Substitutions in a minibinder against a Leptospiraceae DUF4430 protein

The target is a DUF4430 domain-containing protein from a Leptospiraceae bacterium.

Target sequence: MKAKWIIAILIVASLHCSPGEQSQSASGENSIEITLEGPSNAPEANKAIKVEFEEGTVLDLLLKTSSQGLLKFKYSGVGEKAFVESLQGVGPAGDGESGKYWIYSINGKLSNLGVGSQTIRGGDRLKWCYLSFAERNNCADK

Starting binder sequence: QREILRSDGLRLELEKDGEDIAVTIEGPNGGEFSAKYNPHANLEEFVEYVREQFDLITEGMKNPKARKRARELLEEFIELLEREAEEARRR

Modelled complex:
């Protein structure tokens, strides 16, 4: 059996079988608030969305939200290599240090994991910020 | 060379990109997956990736007839992908 396929299955099983990282702030809630802070000239990329969600990866959450018609997004890659290319039709812009792209934080902390690896659960807060590299800490709580 | 199959807001696209074969699945509600297949890589494994992403992207399709048409379209798409991959290997 091919290693890539087996790895993908194990990642899913780990998320399902091992909710090891717990958000205690979310006990008793079955929803996640997704906040988009995009460029000022794109109103659809500047909004908050609330969606019912128990537990999974950030990619799982985006797919569920999109399936309800609440969000458009593009991604590439599978499992741990999944990468979000655009949200609400807004993708990377500019070059070098001033280039802008989407980054995200969970409960006010920047994630250093890809969307296919980062777990998230009901009650968590997910924020997407369209920022340059130098501005990236603005997506986290101060 | 680009091949596009559509059904019920779903779009499946296959395009030659140099030696690679680019695959795109766009769901009816705006989620979109893309990946490239290298013709020397394991095709069966890549097809399994494509099927998995199709299932995720189409999970929200509630109409049973649309779901059935979407699955039939996927099988047609997989046959096309397999044919293009075999042709690419012969070069």
């Amino acid at each position: 059996m091919k290693a890539k396929w087996i790895i993908a299955i194990l990642i899913v099983a780990s998320l399902h079988c091992s909710p090891g990282e717990q958000s205690q702030s979310a006990s008793g809630e079955n929803s996640i608030e997704i906040t988009l802070e995009g460029p000022s000239n794109a109103p659809e990329a500047n909004k908050a969305i609330k969606v019912e969600f128990e537990e999974g990866t950030v990619l799982d959450l985006l797919l569920k939200t999109s399936s309800q018609g609440l969000l458009k997004f593009k991604y590439s890659g599978v499992g741990e290599k999944a990468f979000v290319e655009s949200l609400q039709g807004v993708g990377p812009a500019g070059d070098g240090e001033s280039g802008k792209y989407w980054i995200y934080s969970i409960n006010g902390k920047l994630s250093n994991l890809g969307v296919g690896s980062q777990t998230i659960r009901g009650g968590d807060r997910l924020k997407w910020c369209y920022l340059s590299f130098a501005e990236r800490n603005n997506c986290a709580d101060k | 060379q680009r091949e596009i199959l559509r059904s019920d807001g779903l779009r499946l696209e296959l395009e030659k990109d140099g030696e690679d074969i680019a695959v795109t699945i766009e769901g009816p509600n705006g989620g979109e997956f893309s990946a490239k297949y290298n013709p020397h890589a394991n095709l069966e494994e890549f097809v399994e990736y494509v099927r998995e992403q199709f299932d995720l992207i189409t999970e929200g399709m509630k109409n049973p007839k649309a779901r059935k048409r979407a699955r039939e379209l996927l099988e047609e798409f997989i046959e096309l992908l397999e044919r293009e991959a075999e042709e690419a290997r012969r070069r």

Every structure and binding outcome described here is a computational prediction, not a measurement.

The first variant is Ser34Arg, in the binder's fourth strand, where serine makes backbone hydrogen bonds with target Tyr75 and Gly77. The calculation disfavors it. The model cannot place this binder reliably, perhaps because a long, charged side chain disturbs the strand pairing. The starting design remains the running best.

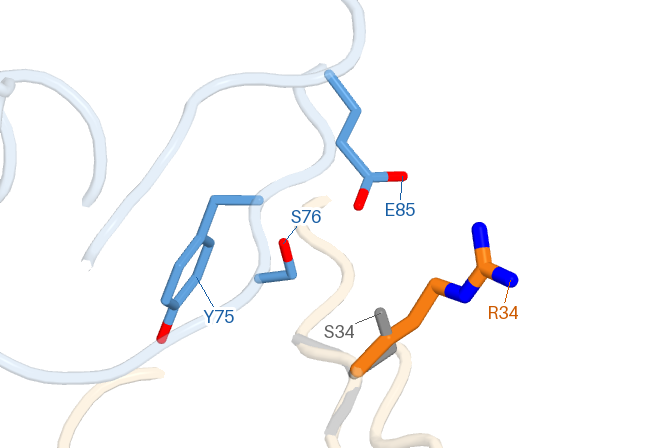
Ser34Arg overlaid on the earlier pose near target Tyr75, Ser76 and Glu85, with the old side chain gray, the new one orange and target residues blue. Only one of the repeated predictions is pictured each time, with dashes for its possible hydrogen bonds; only those that persist from model to model count as bonds in the text.

Gly31Ala, in the same strand, replaces a glycine whose backbone hydrogen-bonds to target Ser66. Predicted affinity increases greatly. The pose shifts, and alanine keeps that bond while packing against target Phe73. Its methyl group probably fills a small gap and may also steady the strand. This variant becomes the running best.

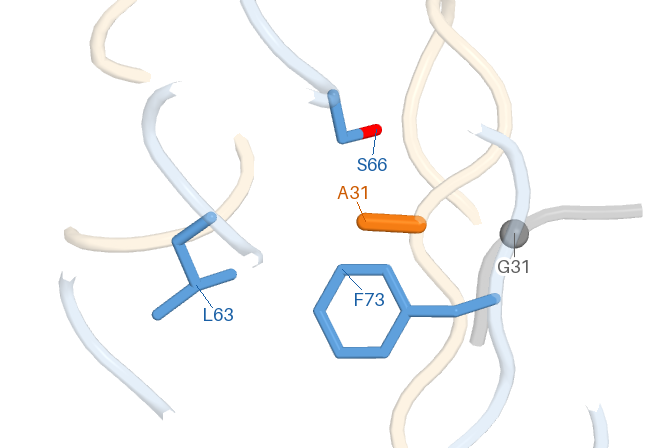
Gly31Ala with target Leu63, Ser66 and Phe73.

Ala31Leu enlarges the binder side chain that rests on target Phe73. By the model, this variant is far less likely to bind. No dependable pose emerges, suggesting that the space beside Phe73 accepts a methyl group but little more. Ala31 stays.

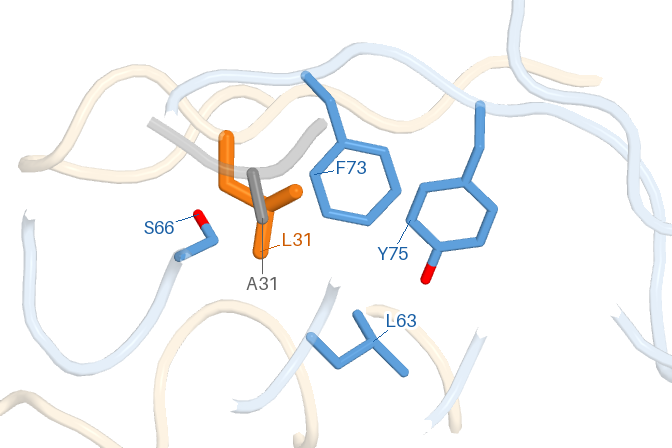
Ala31Leu with target Leu63, Ser66, Phe73 and Tyr75.

Glu59Trp changes a residue in the binder's first helix that has no consistent target contact. The substitution is predicted to be neutral. Tryptophan only grazes target Lys64, and binder Tyr49 loses its hydrogen bond to the backbone of target Gly77. The ring seems too peripheral to add useful packing, and it is not kept.

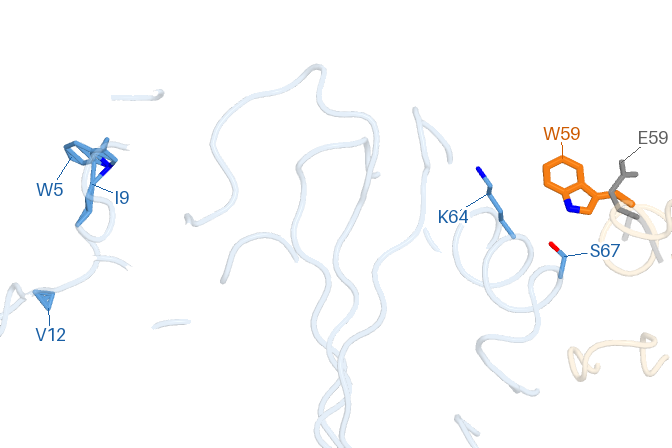
Glu59Trp with target Trp5, Ile9, Val12, Lys64 and Ser67.

Ala31Trp returns to the binder alanine that contacts target Ser66 and Phe73. The calculation strongly disfavors it. As with leucine, the binder has no reliable placement, which again points to crowding. The running best is unchanged.

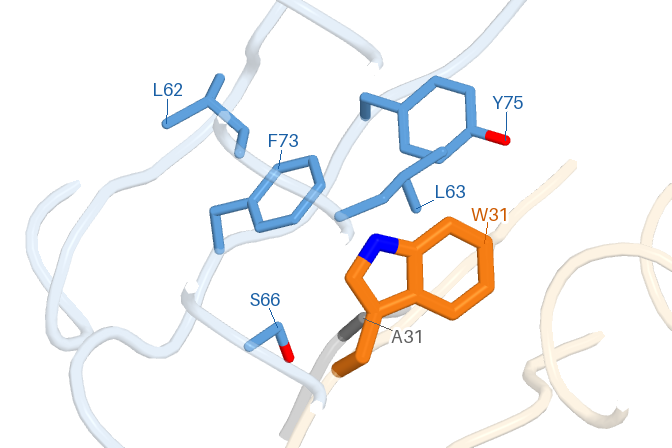
Ala31Trp with target Leu62, Leu63, Ser66, Phe73 and Tyr75.

Glu32Met alters a fourth-strand binder residue that pairs through its backbone with target Phe73 and Tyr75 and lies against Lys74. Predicted affinity decreases. Methionine retains these contacts, so they do not explain the result. Losing a negative charge near Lys74 may cost something that a flexible, neutral chain does not repay. Glu32 stays.

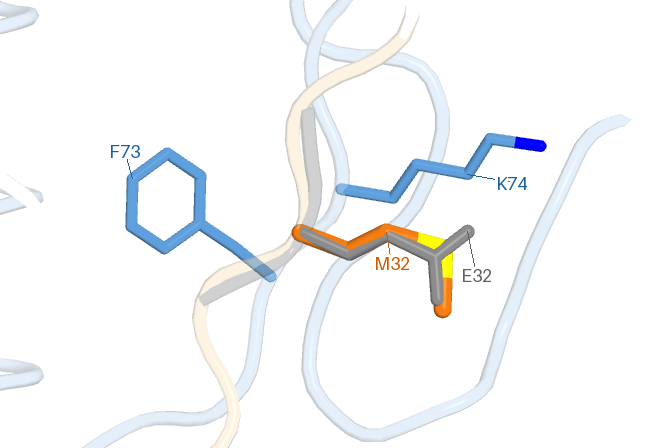
Glu32Met with target Phe73 and Lys74.

Glu32Lys reverses the charge of the same binder residue, next to target Lys74. This is predicted to be strongly deleterious. The backbone pairing and packing persist, and binder Phe33 even gains contact with target Ser76. Repulsion between the two lysines is the likely cause, and the variant is dropped.

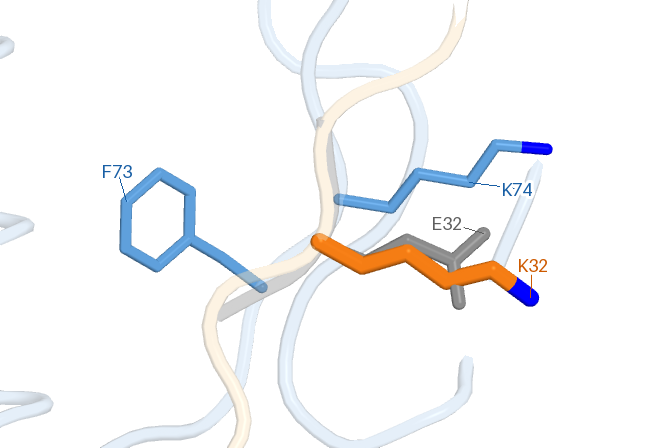
Glu32Lys with target Phe73 and Lys74.

The next variant combines Asn29His, Glu32Val, Glu52Leu and Leu56Trp. Binder Asn29, in a loop, hydrogen-bonds to target Ser66 and Ser67, while Glu32 lies against target Lys74. In the binder's first helix, Glu52 has no lasting contact and Leu56 meets target Leu63.

The combination is much less likely to bind, by the model. His29 loses the bond to the Ser67 backbone, Val32 and Trp56 keep their predecessors' contacts, and Leu52 just brushes target Val78. The loss cannot be assigned to any one substitution, and none is carried forward.

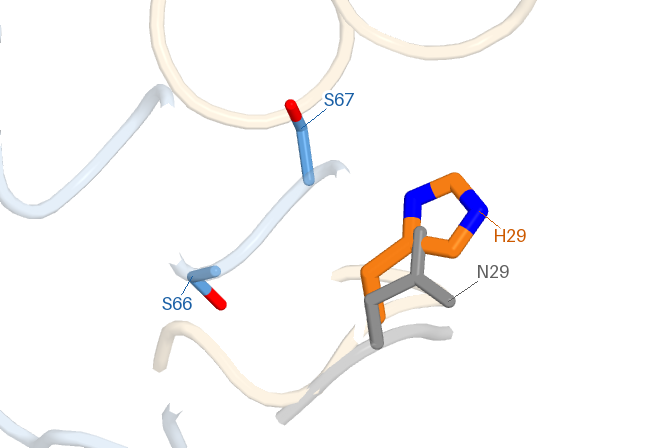
Asn29His with target Ser66 and Ser67.

Tyr49His, in the binder's first helix, replaces a tyrosine that packs against target Val78 and hydrogen-bonds to the Gly77 backbone. The calculation favors it. Histidine gives up the bond but still meets Val78, and binder Phe33 gains packing with Gly77 and Val78. The smaller ring may let this target loop settle closer to the binder strand. His49 joins the running best.

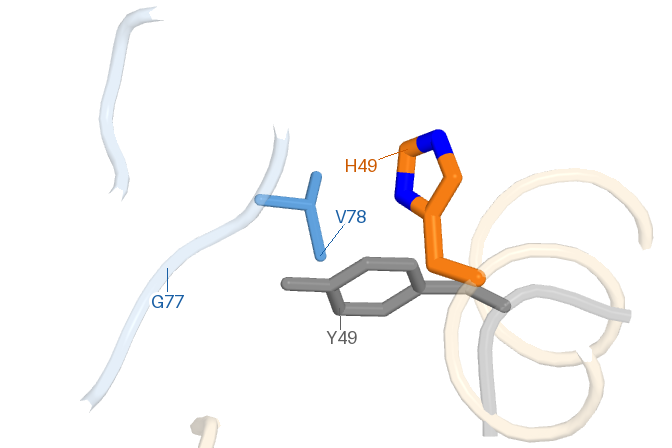
Tyr49His with target Gly77 and Val78.

Gln53Ser shortens a residue of the same helix that hydrogen-bonds to target Tyr75 and packs against Tyr75 and Val78. The substitution is predicted to be deleterious. Serine makes only glancing contact with either residue, apparently lacking the reach for the bond or the packing. Gln53 is retained.

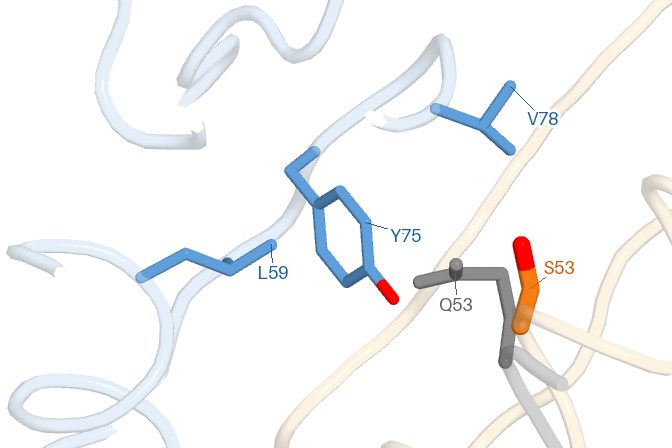
Gln53Ser with target Leu59, Tyr75 and Val78.

Ile21Val, Glu32Ile, Phe33Trp and Val50Ile are tested together. Binder Ile21, in the third strand, and Val50, in the first helix, make no regular target contact. In the running best, Glu32 forms a salt bridge with target Lys74, and its strand neighbor Phe33 lies along target Tyr75 through Val78.

Predicted affinity increases. Trp33 packs against Tyr75, Ser76 and Val78 and adds a hydrogen bond to the Gly77 backbone. Ile32 loses the salt bridge but keeps the backbone pairing and Lys74 packing. Val21 and Ile50 stay off the interface, and binder Ile57 loses its packing against Tyr75. The new bond and isoleucine's preference for strands are plausible contributors, though neither is isolated. All four substitutions enter the running best.

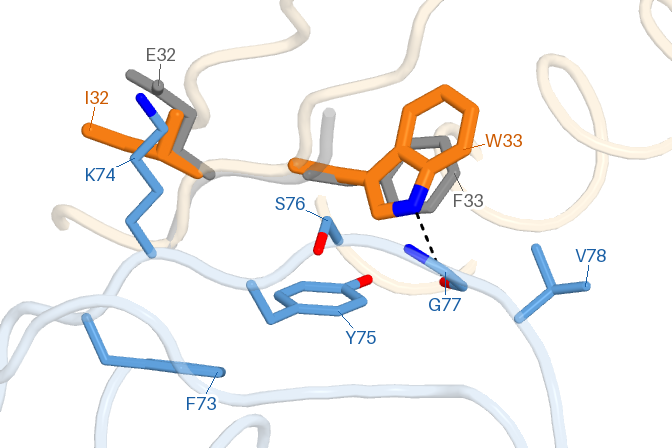
Phe33Trp and Glu32Ile with target Phe73 through Val78.

Ile57Lys changes a residue in the binder's first helix that lightly touches target Leu63 and Tyr75. The model finds it far less likely to bind. Lysine packs against Tyr75 and hydrogen-bonds to it, but the pose shifts and binder Gln53 loses its packing with target Val78. A charge in this largely nonpolar patch may cost more than the new bond returns. Ile57 stays.

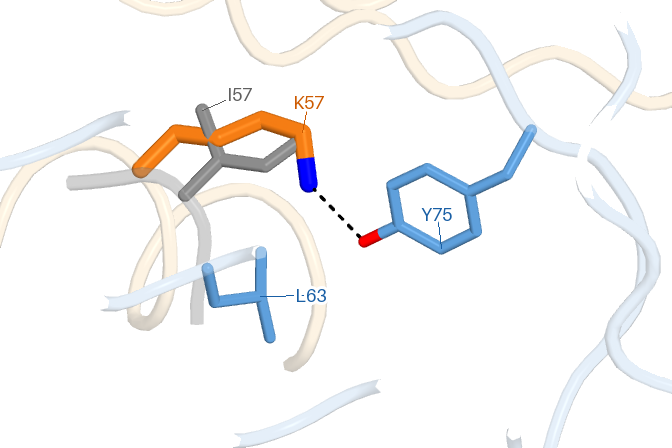
Ile57Lys with target Leu63 and Tyr75.

Trp33Val removes the binder ring that covers target Tyr75, Ser76 and Val78 and bonds to Gly77. Predicted affinity decreases sharply. The model finds no convincing complex, probably because valine can neither span this surface nor offer a side-chain hydrogen bond. The running best keeps Trp33.

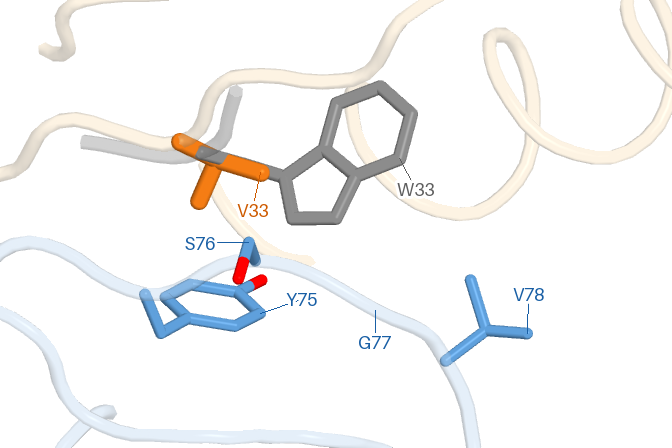
Trp33Val overlaid on the earlier pose, with target Tyr75, Ser76, Gly77 and Val78.

Asn29Ser shortens the binder loop residue that hydrogen-bonds to target Ser66 and Ser67. The calculation has no clear preference between the two. Serine keeps the backbone bond to Ser66 and the packing against Ser67, losing only the bond to the Ser67 backbone. That bond therefore seems to contribute little. Asn29 remains in place.

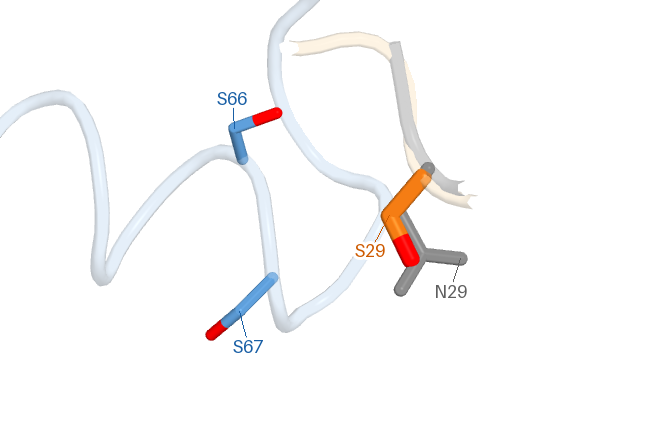
Asn29Ser with target Ser66 and Ser67.

Another variant combines Asn29Tyr, Ala31Tyr, Ser34Gln and Ile57Val. Binder Asn29 contacts target Ser66 and Ser67, Ala31 rests on Phe73, Ser34 pairs with Tyr75, and Ile57 skims Leu63 and Tyr75. The set is predicted to be strongly deleterious, and no trustworthy pose results. Tyr31 is a reasonable suspect, given the results for leucine and tryptophan there, but the others may contribute. All four are discarded.

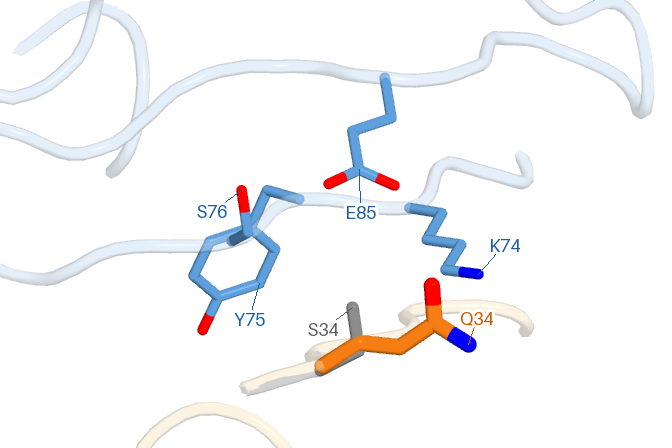
Ser34Gln overlaid on the earlier pose, with target Lys74, Tyr75, Ser76 and Glu85.

Ile32Arg replaces the binder isoleucine that pairs with target Phe73 and Tyr75 and packs against Lys74. It is disfavored by the calculation. Those contacts survive and binder Ile57 regains packing with Tyr75, but arginine brings a positive charge close to Lys74. As with lysine at this position, repulsion is the probable reason. Ile32 stays.

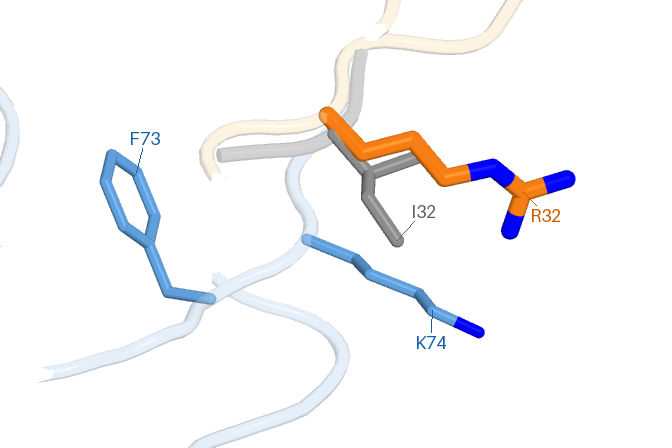
Ile32Arg with target Phe73 and Lys74.

Gln53Asp alters the binder helix residue that bonds to target Tyr75 and packs against Tyr75 and Val78. Predicted affinity drops steeply. Aspartate still hydrogen-bonds to Tyr75 but loses the packing. Together with serine, this suggests that glutamine's length matters, and a partly buried charge may add a further penalty. Gln53 is kept.

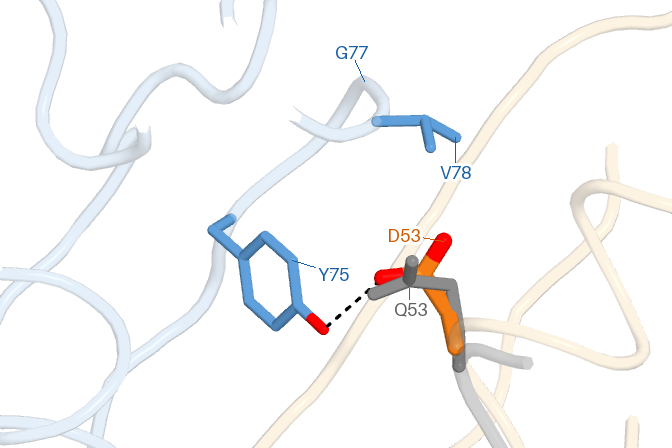
Gln53Asp with target Tyr75, Gly77 and Val78.

The best design overall carries Ile21Val, Gly31Ala, Glu32Ile, Phe33Trp, Tyr49His and Val50Ile. By the model, it is far more likely to bind than the starting design, and its interface is predicted with confidence.

Final binder sequence: QREILRSDGLRLELEKDGEDVAVTIEGPNGAIWSAKYNPHANLEEFVEHIREQFDLITEGMKNPKARKRARELLEEFIELLEREAEEARRR

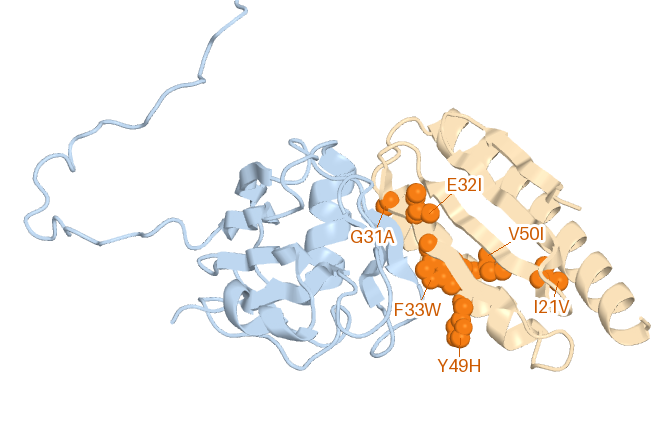
The whole final complex, with the target pale blue, the binder pale orange and side chains that differ from the start as orange spheres.

The predictions favor a binder that pairs a strand with the target's strand at Phe73 and Tyr75, using the backbone of binder residues 30, 32 and 34. Along that strand, position 31 suits alanine, which meets target Phe73 where larger side chains appear not to fit. Position 32, beside target Lys74, accommodates glutamate or, in the combination tested, isoleucine. Position 33 favors a large aromatic ring across target Tyr75 to Val78, with tryptophan also bonding to Gly77. Serine is the best-supported choice at 34, and either asparagine or serine serves at 29.

On the binder helix, the predictions favor histidine over tyrosine at 49, against target Val78, and a long, neutral, polar glutamine at 53, against Tyr75 and Val78. Leu56 and Ile57 supply nonpolar surface near target Leu63. The changes to avoid are bulk at 31, methionine or positive charge at 32, a small side chain at 33, arginine at 34, shortening at 53 and lysine at 57.